Designing a nanobody against a ClpS core domain protein

The target was the adaptor protein ClpS core domain-containing protein from the Bacteroidota/Chlorobiota group.

Target sequence: MEEVKTFSGSGTGQDVERKLILFNSNHFWEEVITQLQKATGFDLVHCEQIAIIAHTKGKAVVKSGDMEDLMKIESILKEINLVTKIE

Starting nanobody, numbered sequentially along the chain: EVQLVESGGGLVQAGGSLRLSCAASGFTVSSSLMGWYRQAPGKQRVVVASIFISGITIYANSVKGRFTISRDNAKNTVYLQMNSLKPEDTAVYYCARYRNMNLDVAASWGQGTQVTVSS

A model of the two together, with the target as the first chain:
Amino acid sequence: MEEVKTFSGSGTGQDVERKLILFNSNHFWEEVITQLQKATGFDLVHCEQIAIIAHTKGKAVVKSGDMEDLMKIESILKEINLVTKIE
Amino acid sequence: EVQLVESGGGLVQAGGSLRLSCAASGFTVSSSLMGWYRQAPGKQRVVVASIFISGITIYANSVKGRFTISRDNAKNTVYLQMNSLKPEDTAVYYCARYRNMNLDVAASWGQGTQVTVSS
Repeated sequence: MEEVKTFSGSGTGQDVERKLILFNSNHFWEEVITQLQKATGFDLVHCEQIAIIAHTKGKAVVKSGDMEDLMKIESILKEINLVTKIE
Repeated sequence: EVQLVESGGGLVQAGGSLRLSCAASGFTVSSSLMGWYRQAPGKQRVVVASIFISGITIYANSVKGRFTISRDNAKNTVYLQMNSLKPEDTAVYYCARYRNMNLDVAASWGQGTQVTVSS
């Protein structure tokens, strides 16, 4: 019997929780906050907390989730050349 | 044109209080990361308090519990309430608008207001 779910397994990247990381940078504060809101849909307080952590600790987790969702968010953040990584 | 005008400084005895004001024009205070810095004679300029766009506040350890930063968005004004003042608080105080994520680098500064705390 042949399994055609050749991959649901190849879709199992959705089973692995990844983290989108934002690094500190020299962007305008207002610019970073606006872009975080655009990319994530998070409210102002949440986005500003992310930016504060990125500033004070050098990096911050923006969001955890599956790769497809994080790549969409990352593409928006990179529109203004924010420095990011998915781990 | 961005303009920041500090006021409210003066001579006060140790243990006293002062309230500094920073009237801003040319930009909206509520949409900006704002802060207060101070510079004592012969010393480097240091940040003492910041207020973020969301209203989150951060203080230097040396002033935490004694100073309170606030803003009145209708008046486009930032305040620094300074209580339990010490001679070590003597400095020129500057209101600042931050430009980037580096809180040590301000985009705009006011002319400053002198605070002198006598022992």

All structures and outcomes here were computed from models of the binding interface, and none was measured.

The first variant was p.Tyr98Gly in the nanobody's CDR3, where the tyrosine had no consistent contact with the target. Predicted binding was stronger, and this became the template, the design on which further replacements were made. Gly98 only grazed target Phe28 and Trp29, so direct contacts hardly explained the gain. Removing the ring may have let the loop settle more easily against the target.

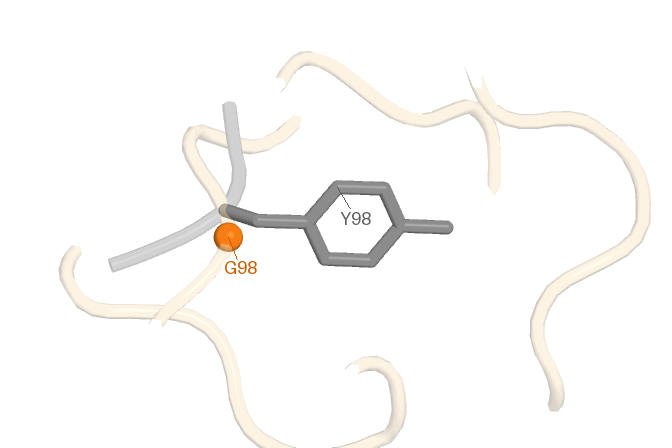
The p.Tyr98Gly site, with the old side chain in gray and the new residue in orange; target residues, blue in close-ups, are too distant to be drawn here. Here and below, any dashes link polar atoms that lie close in one sampled model; the text follows the consensus of the predictions, so the two can differ.

Next came p.Leu33Ala/p.Ser54Ile/p.Met101Ile, one replacement in each CDR. Leu33 had rested on target Trp29, while Ser54 touched target Leu44 and Val45 and hydrogen-bonded to Glu48. Met101 had reached target Asn24, Ser25, Val32, Ala51, Ala54 and His55. Predicted affinity rose, and all three replacements entered the template. Ala33 still met Trp29. Ile54 lay against Leu44, Val45 and Glu48, giving up the serine's side-chain hydrogen bond but keeping the backbone one. Ile101 lay along target residues 24 to 26 and paired its backbone with that of Ser25. Elsewhere, binder Ser32 gained a hydrogen bond to target Glu30, and binder Gly98 a backbone pairing with Trp29. Better nonpolar packing and backbone pairing could both have helped, though no single replacement could be credited.

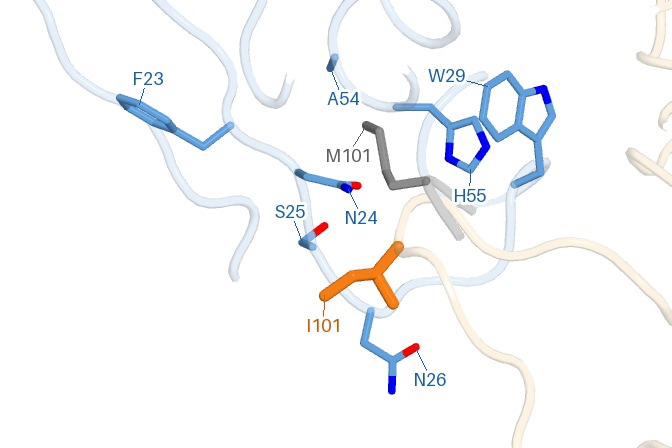
The p.Met101Ile replacement, with target residues including Asn24, Ser25, Asn26 and His55.

In CDR3, p.Asn102Gln lengthened a residue that had no stable partner on the target. Predicted binding was about the same, and the template was kept. Gln102 merely brushed target His55, suggesting that an extra methylene had little to offer at this edge of the interface.

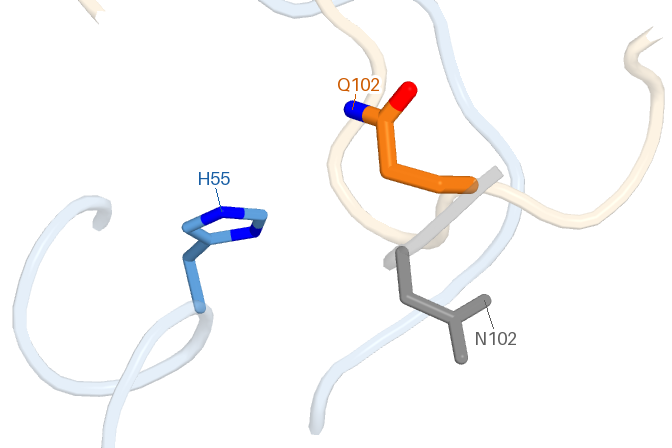
The p.Asn102Gln replacement beside target His55.

The CDR2 variant p.Ile54His replaced the isoleucine lying against Leu44, Val45 and Glu48 on a target helix. The result was a large predicted loss. His54 touched the same residues and even added a hydrogen bond to Glu48, but neighboring binder Ile53 lost contact with Leu44. A polar ring probably fitted this aliphatic patch less well, and the added bond did not compensate.

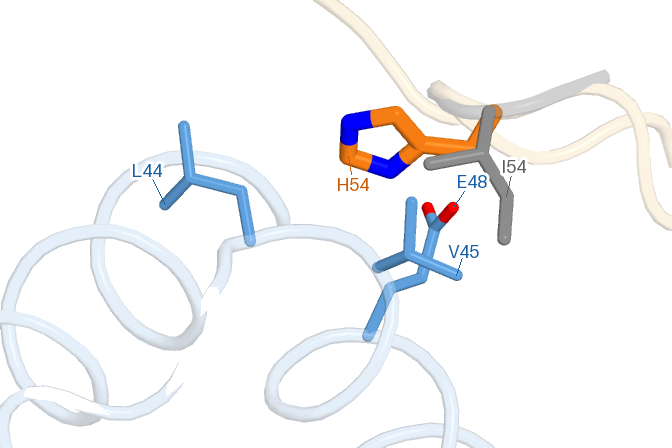
The p.Ile54His replacement with target Leu44, Val45 and Glu48.

With p.Ile58Val, a CDR2 side chain that only skimmed target Ile52 and Thr56 was shortened by one carbon. This variant was expected to be a weaker binder. Val58 settled against Thr56, but in CDR3, Arg99 lost its hydrogen bond to target Asn26, and Asn100 its backbone bonds to target Asn24 and His55. The cost may therefore have come from a small shift in how the whole nanobody sat.

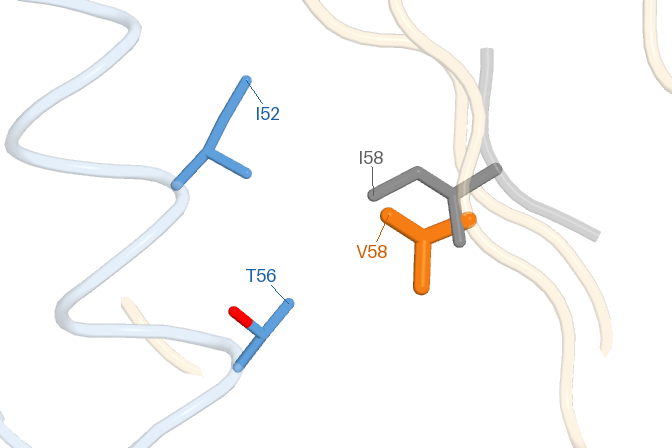
The p.Ile58Val replacement near target Ile52 and Thr56.

The variant p.Ala33Tyr/p.Ile56Asn/p.Arg97Tyr altered all three loops. Ala33 had touched target Trp29 and Ile56 target Ile52, while Arg97 lay on target Phe28 and formed a salt bridge with Glu30. Predicted affinity fell. Tyr33 reached target Trp29, Glu30 and Ile33, and Asn56 still met Ile52, but Tyr97 had no lasting contact, and binder Ser32 lost its bond to Glu30. Depriving that carboxylate of its polar partners plausibly outweighed the added packing, although the replacements were not tested separately.

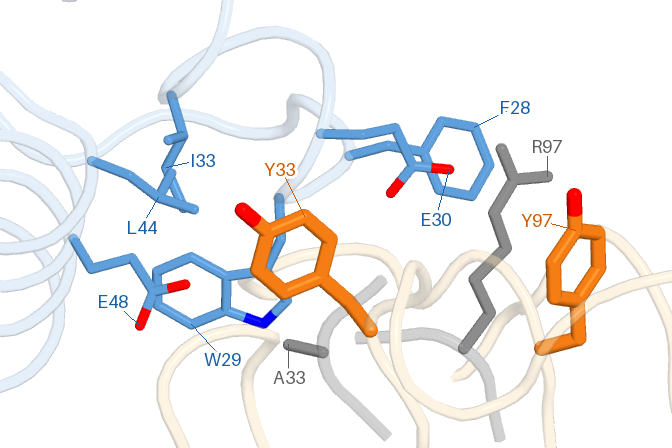
The p.Ala33Tyr/p.Arg97Tyr replacements, with target residues including Phe28, Trp29, Glu30 and Ile33.

In p.Ser32Glu/p.Ile54Asp/p.Arg97Ile, the serine and arginine that engaged target Glu30 were replaced along with the isoleucine on target Leu44, Val45 and Glu48. The combination was computed to be highly unfavorable. No reliable binding arrangement emerged, so new contacts could not be read. Charge repulsion was a reasonable suspect, since carboxylates were introduced near Glu30 and Glu48 while a positive charge was removed.

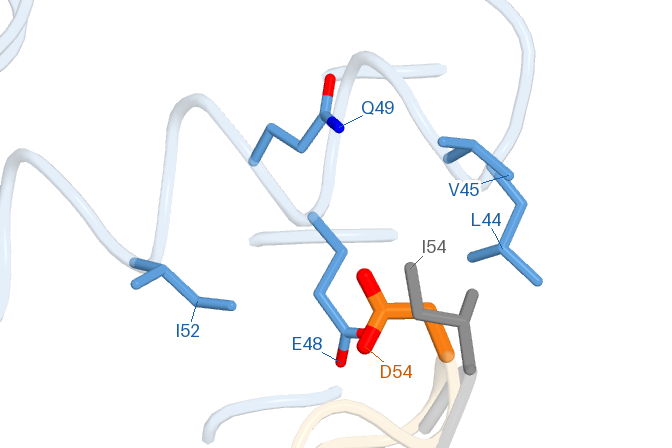
The p.Ile54Asp replacement laid onto the template's pose, with target Leu44, Val45, Glu48, Gln49 and Ile52.

The variant p.Ser32Tyr/p.Ala33Ile/p.Ile54Arg changed the CDR1 residues that met target Glu30 and Trp29, together with the CDR2 contact to target Leu44, Val45 and Glu48. Predicted binding was much weaker. Again the nanobody could not be placed with confidence. All three side chains had grown, so crowding was possible, but there were no dependable contacts to confirm it.

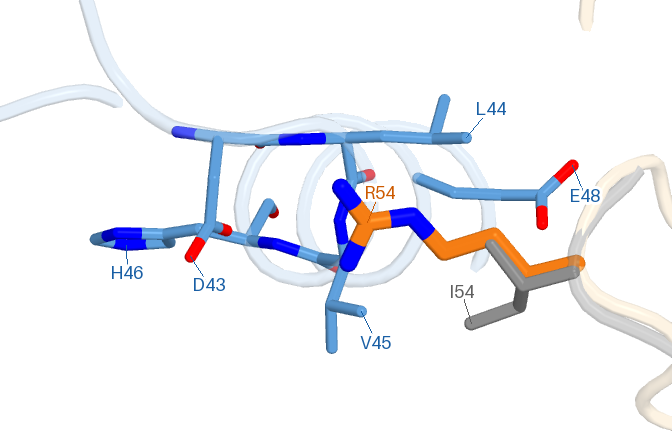
The p.Ile54Arg replacement superposed on the template's pose, with target Asp43, Leu44, Val45, His46 and Glu48.

The single replacement p.Phe52Ile exchanged a CDR2 ring that rested against target Trp29, Glu48 and Ile52 for a branched aliphatic side chain. It brought a predicted loss. The new isoleucine reached the same target residues, so the identity of its partners did not explain the result. A broad, flat ring probably covered them better, particularly the indole of Trp29.

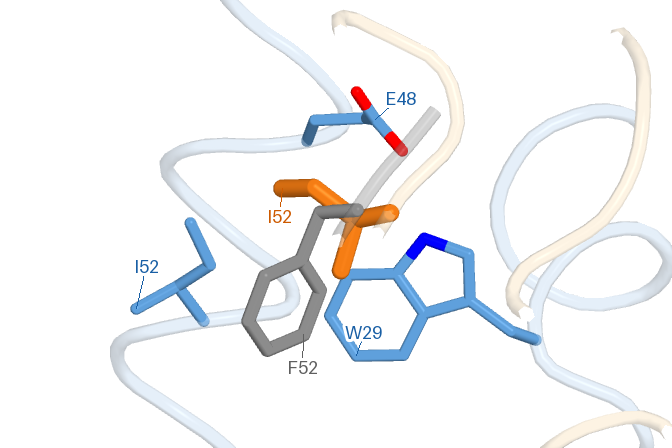
The binder's p.Phe52Ile replacement among target Trp29, Glu48 and Ile52.

In CDR1, p.Ser31Gly removed a side chain from a position with only glancing contact to target Glu30. Predicted affinity was essentially unchanged, and the template stayed as it was. Gly31 approached Glu30 just as lightly, which suggested that the serine hydroxyl contributed little.

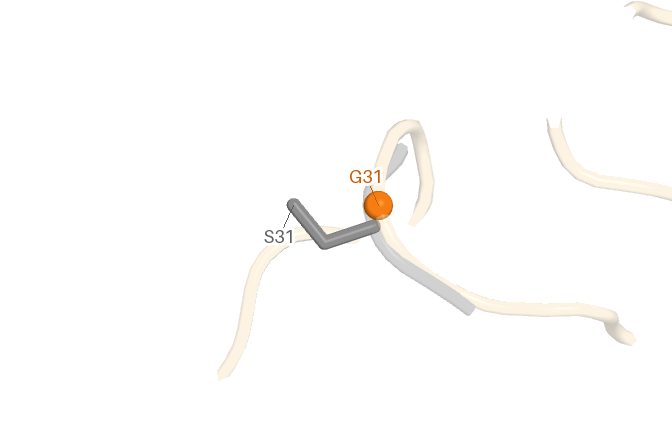
The p.Ser31Gly site, with no target residue near enough to be drawn.

The next variant was p.Ser31Lys/p.Ser32Phe/p.Asn100Glu. Ser31 had grazed target Glu30, and Ser32 had hydrogen-bonded to it. Asn100 had touched and hydrogen-bonded to target Asn24, with backbone bonds to target His27 and His55 as well. Predicted affinity fell sharply. Lys31 found no consistent partner, and Phe32 leaned on Glu30 without a hydrogen bond. Glu100 kept the backbone bonds to His27 and His55 but now lay against target Trp29, Val32 and His55, while binder Arg97 lost target Phe28 and binder Arg99 its bond to target Asn26. Placing a charge in such largely nonpolar surroundings may have been costly, though its share could not be separated from the CDR1 changes.

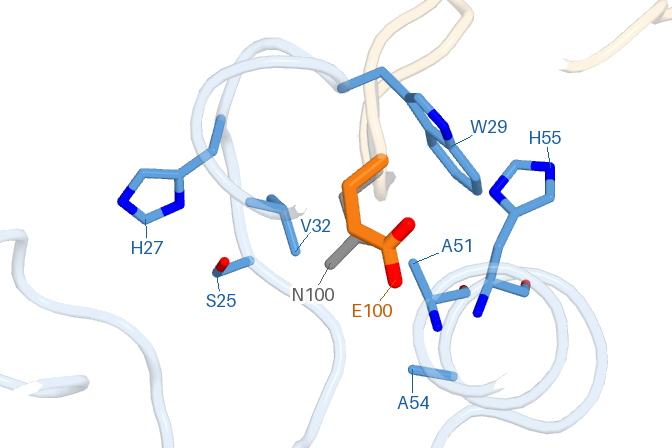
The p.Asn100Glu replacement, with target residues including His27, Trp29, Val32 and His55.

Three aromatic residues were introduced in p.Ile53Tyr/p.Ile58Phe/p.Arg97Tyr. Ile53 had sat among target Trp29, Leu44 and Glu48, Ile58 had skimmed target Ile52 and Thr56, and Arg97 had engaged target Phe28 and Glu30. The variant was expected to be a far weaker binder, and its modelled position was too uncertain to interpret. Overfilling the space around binder position 53 and losing the salt bridge to Glu30 were both plausible causes.

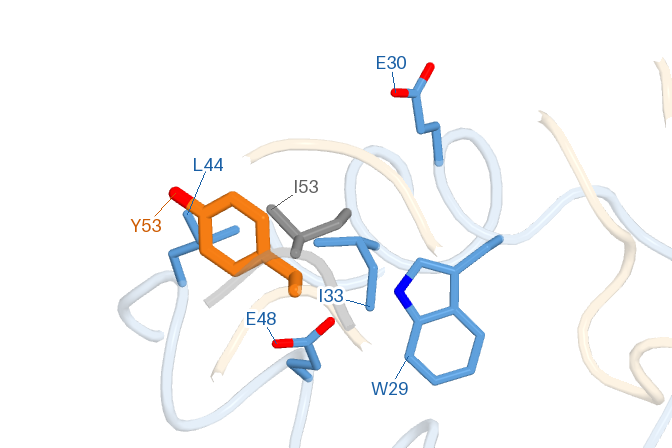
The p.Ile53Tyr replacement with target Trp29, Glu30, Ile33, Leu44 and Glu48.

The variant p.Phe52Leu returned to the binder phenylalanine on target Trp29, Glu48 and Ile52. The predicted loss was large. Leu52 kept those partners, while binder Asn100 no longer lay against target Asn24. Taken with the isoleucine result, this suggested that the site favored an aromatic shape over hydrophobicity alone. The contacts did not clearly show why leucine cost more.

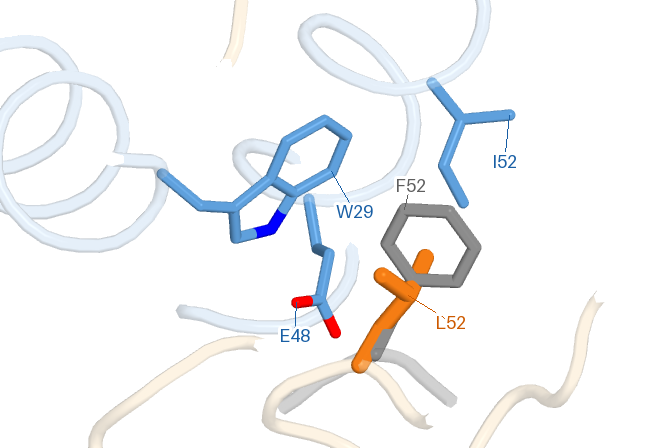
The p.Phe52Leu replacement among target Trp29, Glu48 and Ile52.

With p.Ile54Tyr, a phenol ring took the place of the isoleucine on target Leu44, Val45 and Glu48. Predicted binding was far weaker. Tyr54 retained these contacts and the backbone bond to Glu48, but binder Ile53 lost its packing against Leu44 and Glu48, and binder Ser32 its bond to target Glu30. As with histidine, a ring here seemed to hold its own place at its neighbor's expense.

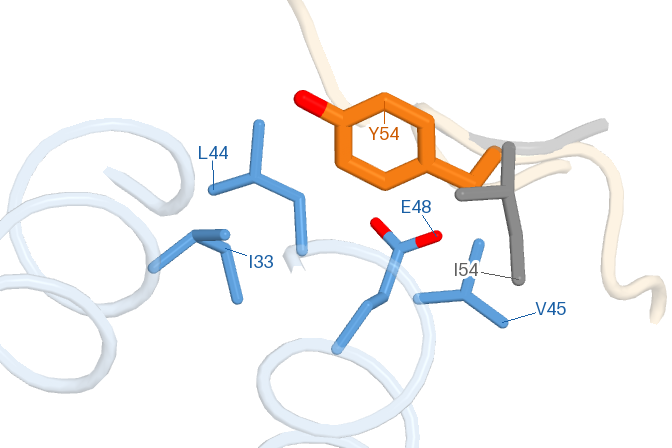
The p.Ile54Tyr replacement with target Ile33, Leu44, Val45 and Glu48.

In p.Ala33Leu/p.Ile53Leu/p.Asn102Asp, the alanine on target Trp29 reverted to leucine, the isoleucine among target Trp29, Leu44 and Glu48 became its isomer, and an unengaged asparagine became acidic. This was computed to be strongly unfavorable. Leu33 still touched Trp29, and Asp102 remained unengaged, but Leu53 held only Glu48. Binder Ser32 and Asn100 also lost hydrogen bonding, to target Glu30 and Asn24 respectively, and binder Ile101 left target Asn26. Altered branching at position 53 may have spoiled the fit, although the other replacements could have contributed.

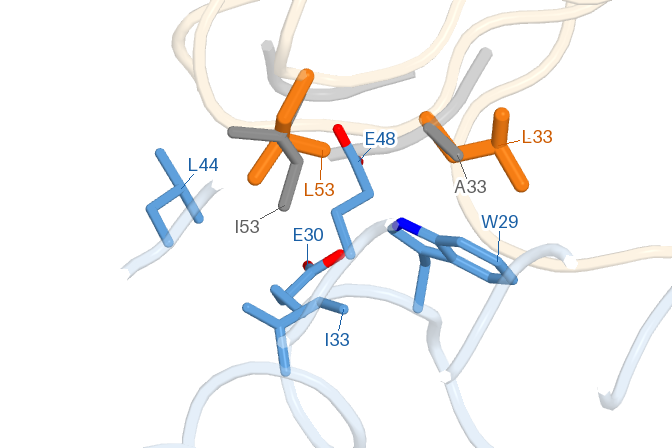
The p.Ala33Leu/p.Ile53Leu replacements with target Trp29, Glu30, Ile33, Leu44 and Glu48.

The CDR3 variant p.Arg99Ile replaced an arginine that lay along target His27 and Phe28 and hydrogen-bonded to the backbone of Asn26. Predicted affinity dropped. Ile99 made only faint contact with target Trp29. Binder Ile101 and Leu103 picked up contacts with target His55, but binder Gly98 lost its backbone pairing with Trp29, and binder Asn100 loosened from target Asn24. The arginine's length and polar tip probably helped keep CDR3 aligned with the target loop.

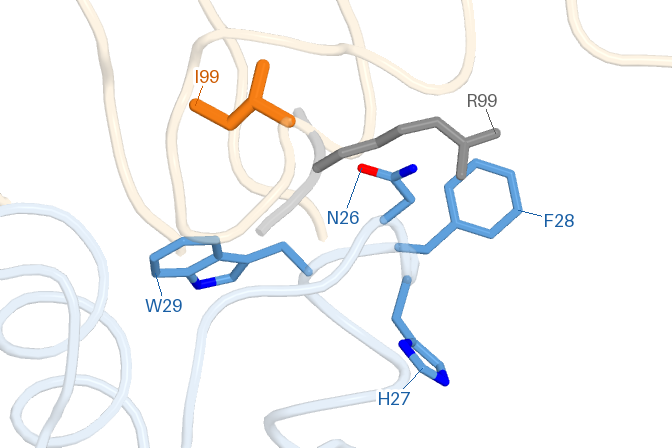
The p.Arg99Ile replacement beside target Asn26, His27, Phe28 and Trp29.

One position along, p.Asn100Leu replaced the asparagine that touched and hydrogen-bonded to target Asn24 and made backbone bonds to target His27 and His55. It gave a large predicted gain and became the template. Leu100 kept the bonds to His27 and His55, gave up those to Asn24, and nestled among target Leu22, Asn24, Val32 and Ala51. Binder Arg99 added a backbone bond to His55, and binder Val105 a contact with target Asn26. Leucine apparently filled a hydrophobic pocket that suited neither the polar asparagine nor the glutamate tried earlier.

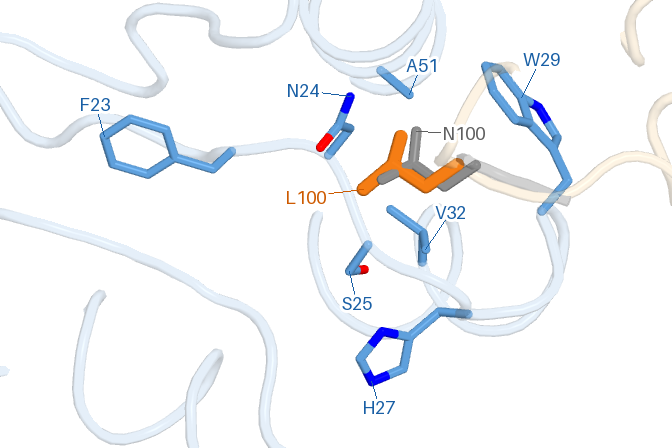
The p.Asn100Leu replacement, with target residues including Asn24, His27, Val32 and Ala51.

The best design overall thus carried p.Leu33Ala/p.Ser54Ile/p.Tyr98Gly/p.Asn100Leu/p.Met101Ile. Its interface was modelled with confidence, and its predicted binding was far stronger than that of the starting nanobody.

Final sequence: EVQLVESGGGLVQAGGSLRLSCAASGFTVSSSAMGWYRQAPGKQRVVVASIFIIGITIYANSVKGRFTISRDNAKNTVYLQMNSLKPEDTAVYYCARGRLINLDVAASWGQGTQVTVSS

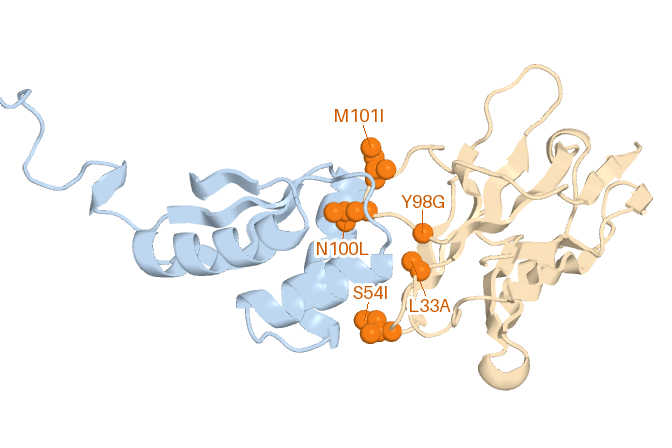
The whole final complex, with the target in pale blue, the nanobody in pale orange and the side chains that differ from the start as orange spheres.

Against this target, the predictions favored a CDR3 that paired its backbone with target Ser25, His27 and Trp29 and placed a nonpolar side chain, Leu100, against target Leu22, Val32 and Ala51. In that loop they preferred glycine to tyrosine at 98 and arginine to isoleucine at 99. In CDR2 they favored aromatic Phe52 against target Trp29 and Ile52, the branched pair Ile53 and Ile54 on the target helix bearing Leu44 and Glu48, and isoleucine over valine at 58. The best models also kept binder Ser32 and Arg97 as polar partners for target Glu30, along with binder Ala33 and Ile101, though these four positions and 53 were only changed in combinations. Binder positions 31 and 102 tolerated modest changes.

The predictions argued against aliphatic substitutes for binder Phe52 and against rings at 54. Less directly, they disfavored bulky residues at binder positions 32 and 33, loss of the salt bridge from 97, and acidic side chains facing the target's glutamates or its hydrophobic pocket. At both 54 and 100, a well-fitted aliphatic side chain was computed to be worth more than a polar one offering an extra hydrogen bond.